The target is an alpha/beta hydrolase from a Flavobacteriaceae bacterium.

Target sequence: MKSVLYLHGLESKQGGAKIDFLAAKGRVHAPAMDYKTKTWSVEELFELAIKCNPDLIIGSSMGGYFAHVLGSHTRIEVLLFNPALHSRSVDYNFKYGKEDYQRTIILGMQDTVVIPERTKEIASDNAKIVEVADMGHRTPLDTFKAIYTKLFADEST

Starting minibinder sequence: NEEDERYEFFRRLLKRFRRKAEEDIAAGEPNSPIVLFAKLAEEAKPESYEEFIEVFLRYRRRLKAQ

All structures and outcomes here are computed predictions, not measurements.

The first trial mutates the binder with Phe9→Tyr, Glu50→Gln and Tyr59→Glu, a set predicted to be highly detrimental to binding relative to the starting design, our baseline. Glu59 loses the tyrosine's packing and backbone hydrogen bond with target Ile50, a greasy residue that probably suits a ring better than a charge. Tyr9 trades target Glu43 and His73 for Lys95.

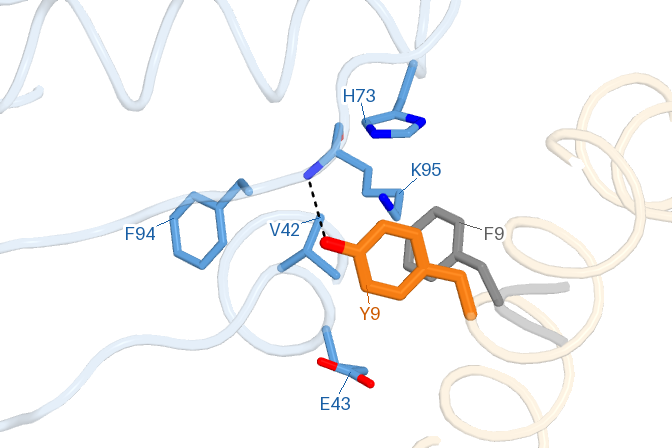
Phe9→Tyr, with the old side chain gray, the new one orange, and target residues including Val42, His73 and Lys95 blue. These views use one predicted model apiece and draw its polar contacts as dashes; only those that persist from model to model count as bonds in the text.

Next come Glu5→Tyr, Pro33→Tyr, Ile53→Asp and Arg60→Asn, and the result is a much looser predicted binder. Asp53 gains a salt bridge to target Arg75 but gives up hydrophobic contact with Phe46. Asn60 seems too short to keep arginine's hydrogen bonds to target Asn53 and the Pro54 backbone. Either loss could matter.

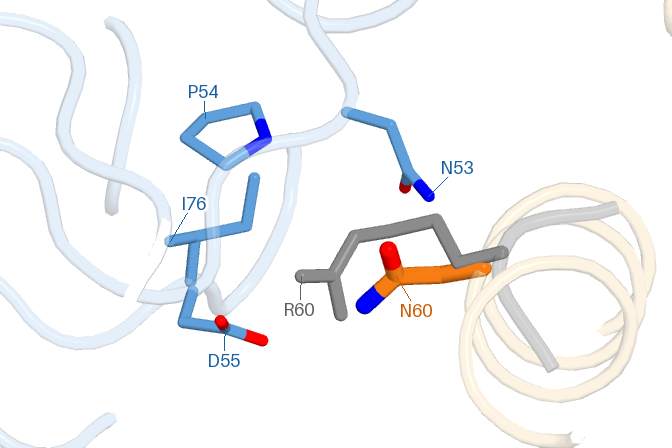
Arg60→Asn beside target Asn53, Pro54, Asp55 and Ile76.

According to the model, Glu5→Arg, Phe9→Ala and Phe17→Val decrease binding. Arg5 replaces a salt bridge to target Lys95 with a potentially repulsive pair of positive charges. The two smaller side chains also surrender the rings' packing, including that against target Val42, His73 and Phe46.

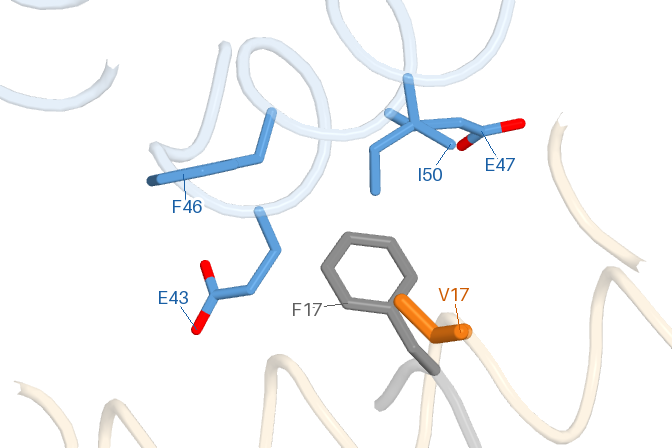
Phe17→Val near target Phe46, Glu47 and Ile50.

The variant with Phe9→Ser, Phe17→Gln, Lys20→Tyr and Tyr59→Ile is expected to bind far less tightly than the baseline. Gln17 hydrogen-bonds to target Glu47, but Lys20's salt bridge to that residue disappears. Binder positions 17, 33 and 59 all let go of target Ile50, suggesting poorer burial of this hydrophobic spot.

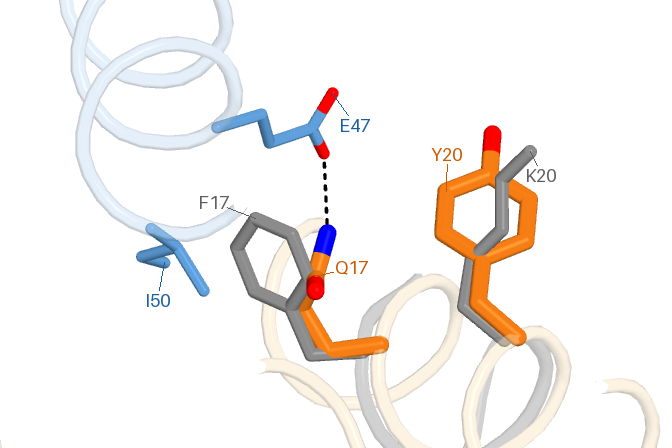
Phe17→Gln and Lys20→Tyr near target Glu47 and Ile50, with the old binder laid onto the new pose.

With Arg16→Tyr, Leu57→Lys and Lys64→Arg, predicted recognition of the target is better. In the binder's first helix, Tyr16 replaces a salt bridge to target Glu47 with a hydrogen bond and rests against both Glu43 and Glu47. A ring that covers surface while offering a hydroxyl may explain the gain, though no mutation is isolated. Lys57 only grazes target Arg75, and position 64 loses its salt bridge to target Asp55. All three mutations enter the baseline.

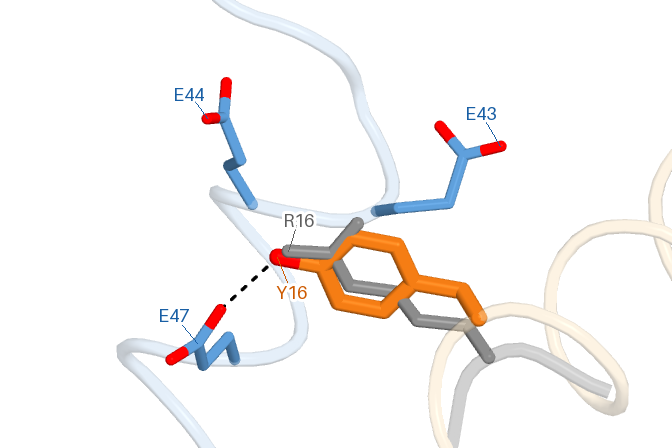
Arg16→Tyr alongside target Glu43, Glu44 and Glu47.

As for Phe17→Tyr, Lys20→Asn, Ile34→Phe and Phe37→Trp, the design ends up binding far worse in the prediction. Three side chains around target Ile50 grow at once, so crowding is plausible, but the binder cannot be placed reliably enough to tell.

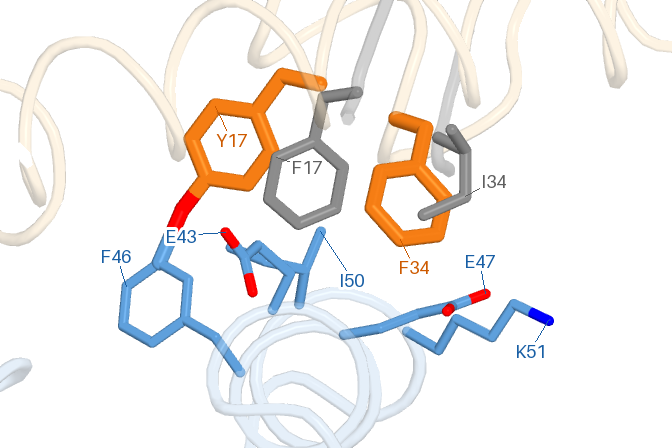
Phe17→Tyr and Ile34→Phe with target Phe46, Glu47, Ile50 and Lys51.

Tyr16→Met, Ile34→Glu, Phe56→Ser and Arg60→Gln are together predicted to be very harmful to binding. The new arrangement is uncertain. In the baseline, Phe56 lies against target Ala49, Ile50, Thr74 and Ile76, and binder Ile34 also covers Ile50, so polar replacements probably match this surface poorly.

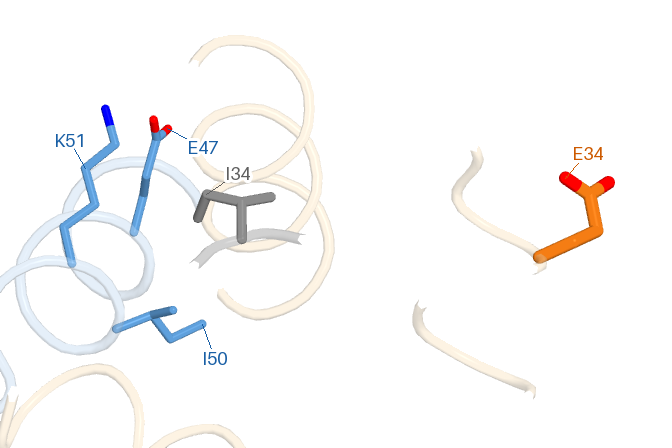
Ile34→Glu near target Glu47, Ile50 and Lys51, with the variant laid onto the earlier design's pose.

The next trial evaluates Ile25→Val, Ile34→Val, Tyr49→Leu and Leu63→Glu, and yields a tighter predicted binder. Val34, in the second helix, shifts from target Ile50 to Glu47 while keeping Lys51, and binder Arg60 adds a backbone hydrogen bond to target Asn53. Yet Leu49 loses a hydrogen bond to target His73, Glu63 only brushes target Asn53, and Val25 makes no lasting contact. The contacts do not clearly explain the gain. All four mutations join the baseline.

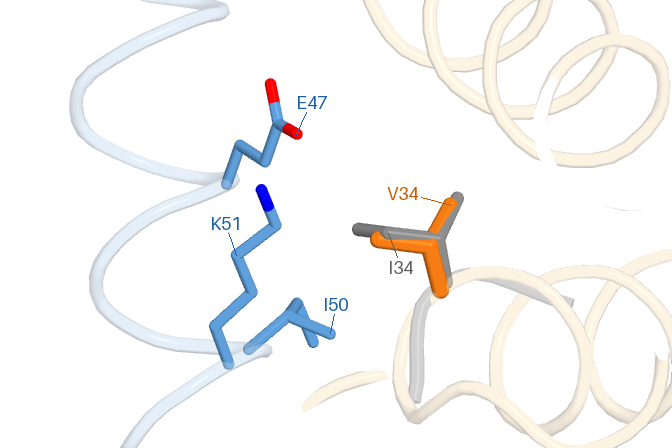
Ile34→Val next to target Glu47, Ile50 and Lys51.

In the model, Arg6→Ala, Phe17→Val, Val35→Ala and Arg64→Lys leave binding about the same, so the baseline stays. Val17 gives up the ring's packing, and binder Lys20 loses its salt bridge to target Glu47. Lys64 pairs with target Asp55, as Arg64 now does in the baseline, and also touches target Asn53. Phe17 may be less essential than its contacts suggest, or the other mutations may compensate.

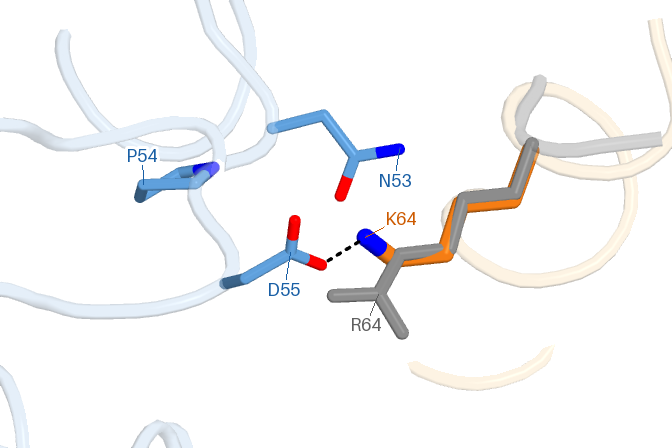
Arg64→Lys by target Asn53, Pro54 and Asp55.

A variant carrying Tyr16→Ile, Phe17→Tyr, Val34→Ala and Ile53→Leu is expected to bind much less tightly. Isoleucine cannot reproduce Tyr16's hydrogen bond to target Glu47, but without a dependable model of the complex, the cause remains open.

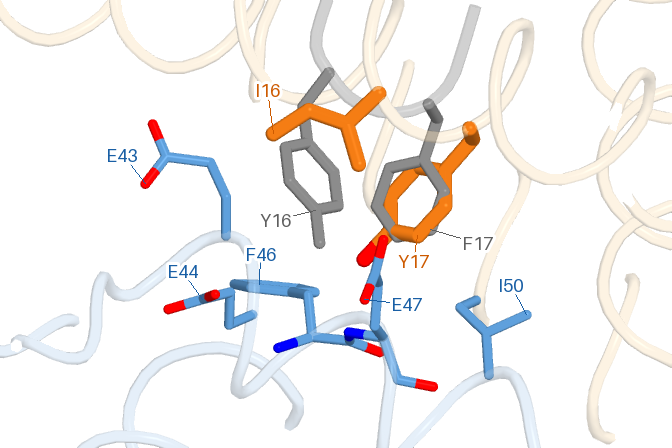
Phe17→Tyr and Tyr16→Ile with target Glu43, Phe46, Glu47 and Ile50.

With Phe17→Lys, Pro33→His and Arg60→His, predicted recognition is far poorer. No trustworthy placement emerges. Lysine would bring a charge near target Phe46 and Ile50, while histidine probably lacks the reach that lets Arg60 engage the target's Asn53 and Pro54 loop.

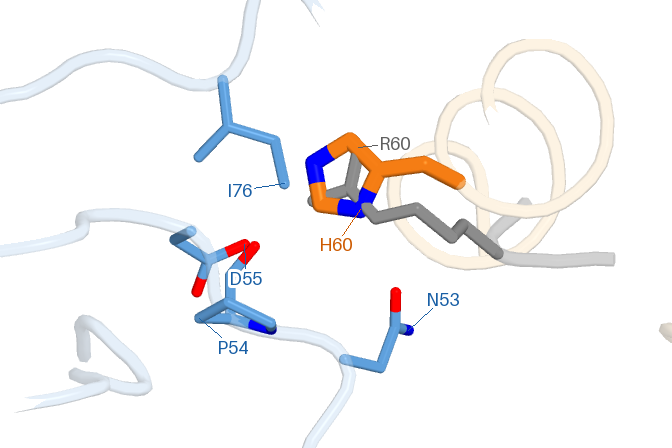
Arg60→His with target Asn53, Pro54, Asp55 and Ile76.

As for Phe9→Asn, Val34→Met, Phe37→Leu and Arg64→Asn, modelled binding ends up much worse. Met34 and Leu37 both touch target Ile50, so the likelier costs lie elsewhere. Asn9 abandons the hydrophobic patch at target Val42, Phe46 and His73, and Asn64 exchanges the salt bridge to target Asp55 for a hydrogen bond to Asn53.

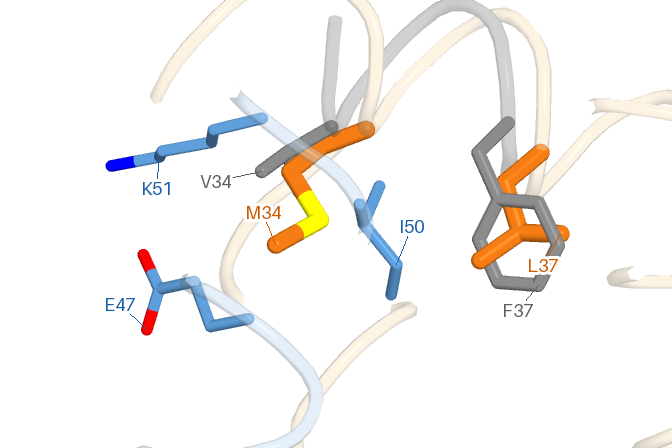
Val34→Met and Phe37→Leu around target Glu47, Ile50 and Lys51.

Phe37→Ile, Tyr59→Met, Arg60→Gly and Glu63→His are predicted to be detrimental relative to the baseline. Ile37 still meets target Ile50, but Met59 hardly does. Gly60 retains only a backbone hydrogen bond to target Asn53 and may loosen the binder's third helix, where Phe52 and Phe56 both slip off target Phe46.

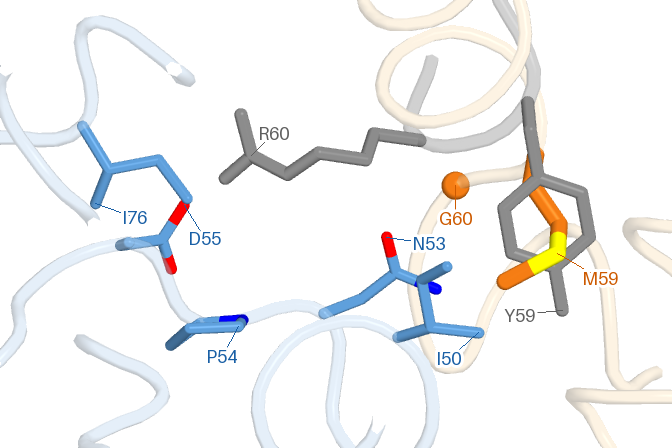
Arg60→Gly and Tyr59→Met near target Ile50, Asn53, Pro54 and Ile76.

Testing Val34→Met, Phe56→Gln and Arg64→Thr gives a far looser predicted binder. Gln56 still reaches target Ile50 and Thr74 but loses Phe46 and Ala49, and its amide is probably a poor substitute for a ring on this nonpolar surface. Thr64 also forfeits the salt bridge to target Asp55.

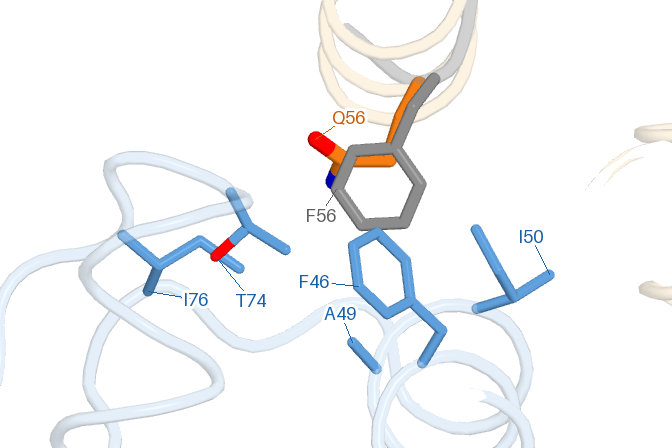
Phe56→Gln among target Phe46, Ala49, Ile50 and Thr74.

According to the model, Arg12→Tyr, Lys20→Tyr and Val34→Leu sharply decrease binding. The tyrosines remove salt bridges to target Glu43 and Glu47 with almost no contact in return, and binder Tyr16 loses some packing. Tyrosine may suit position 16, but this acidic stretch seems to favor positive charges on either side.

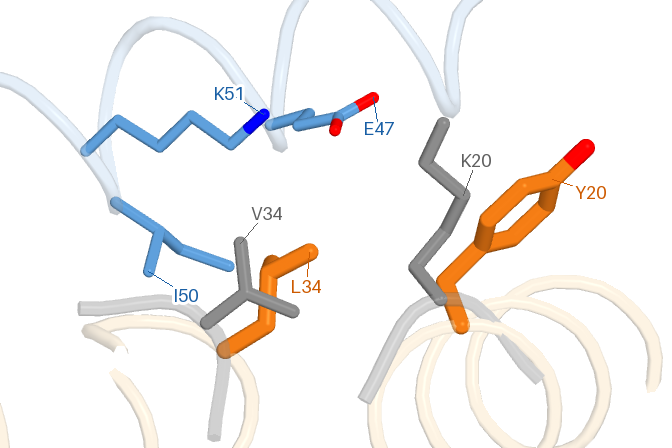
Val34→Leu and Lys20→Tyr with target Glu47, Ile50 and Lys51.

The Arg12→Met, Phe37→Tyr and Phe52→Thr variant is expected to bind far more weakly than the baseline. Tyr37 stays against target Ile50, but Met12 cannot form the salt bridge to target Glu43. Binder positions 9, 52 and 53 all lose target Phe46, and new contact from binder Phe10 apparently does not make up for it.

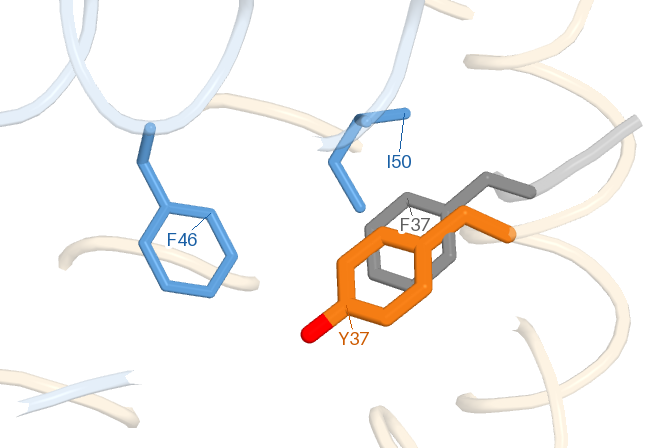
Phe37→Tyr beside target Phe46 and Ile50.

With Phe9→Leu, Tyr16→Arg, Lys20→Leu and Val34→Ile, predicted recognition is much poorer. Leu9 keeps target Val42 but misses Phe46 and His73, hinting that hydrophobicity alone is not enough there. Arg16 restores its salt bridge to target Glu47 but packs less broadly than tyrosine, while Leu20 touches the same glutamate without pairing with its charge.

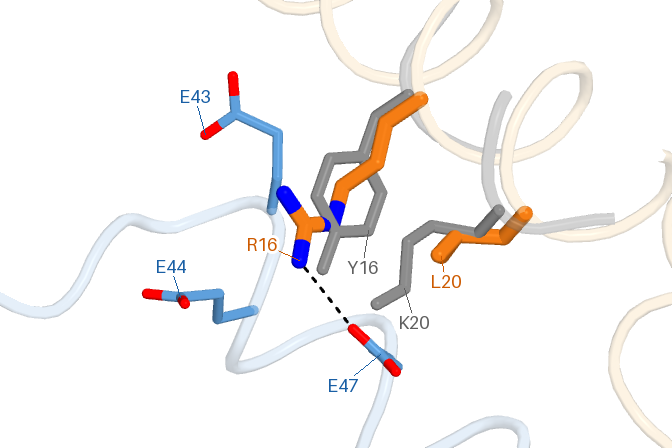
Tyr16→Arg and Lys20→Leu alongside target Glu43, Glu44 and Glu47.

The best design overall comes from the eighth trial. It carries Arg16→Tyr, Ile25→Val, Ile34→Val, Tyr49→Leu, Leu57→Lys, Leu63→Glu and Lys64→Arg, and is predicted to bind better than the start, with a confidently modelled interface.

Final sequence: NEEDERYEFFRRLLKYFRRKAEEDVAAGEPNSPVVLFAKLAEEAKPESLEEFIEVFKRYRRRERAQ

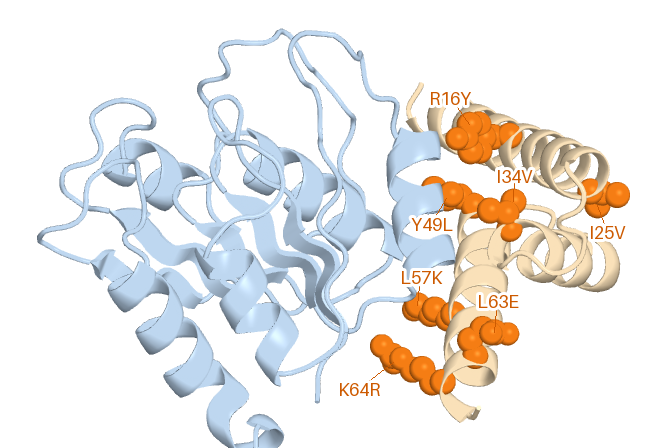
The final complex, with the target pale blue, the binder pale orange and side chains that differ from the start as orange spheres.

The predictions favor a binder that covers target Phe46 and Ile50 with hydrophobic side chains: rings at binder positions 9, 37, 52, 56 and 59, supported by Leu13, Pro33 and Ile53. Phe17 joins this cover, though valine is tolerated there in one combination. Because mutations always come in groups, each preference is an inference.

Around that core, the predictions favor Tyr16 flanked by Arg12 and Lys20 against the target's acidic Glu43, Glu44 and Glu47, with a compact Val34 nearby. The target loop from Asn53 to Asp55 appears best served by a long, hydrogen-bonding arginine at binder position 60 and either arginine or lysine at 64. They disfavor shrinking Phe9, putting small polar or charged residues into the hydrophobic cover, enlarging several residues around target Ile50 at once, and stripping positive charges from the rim.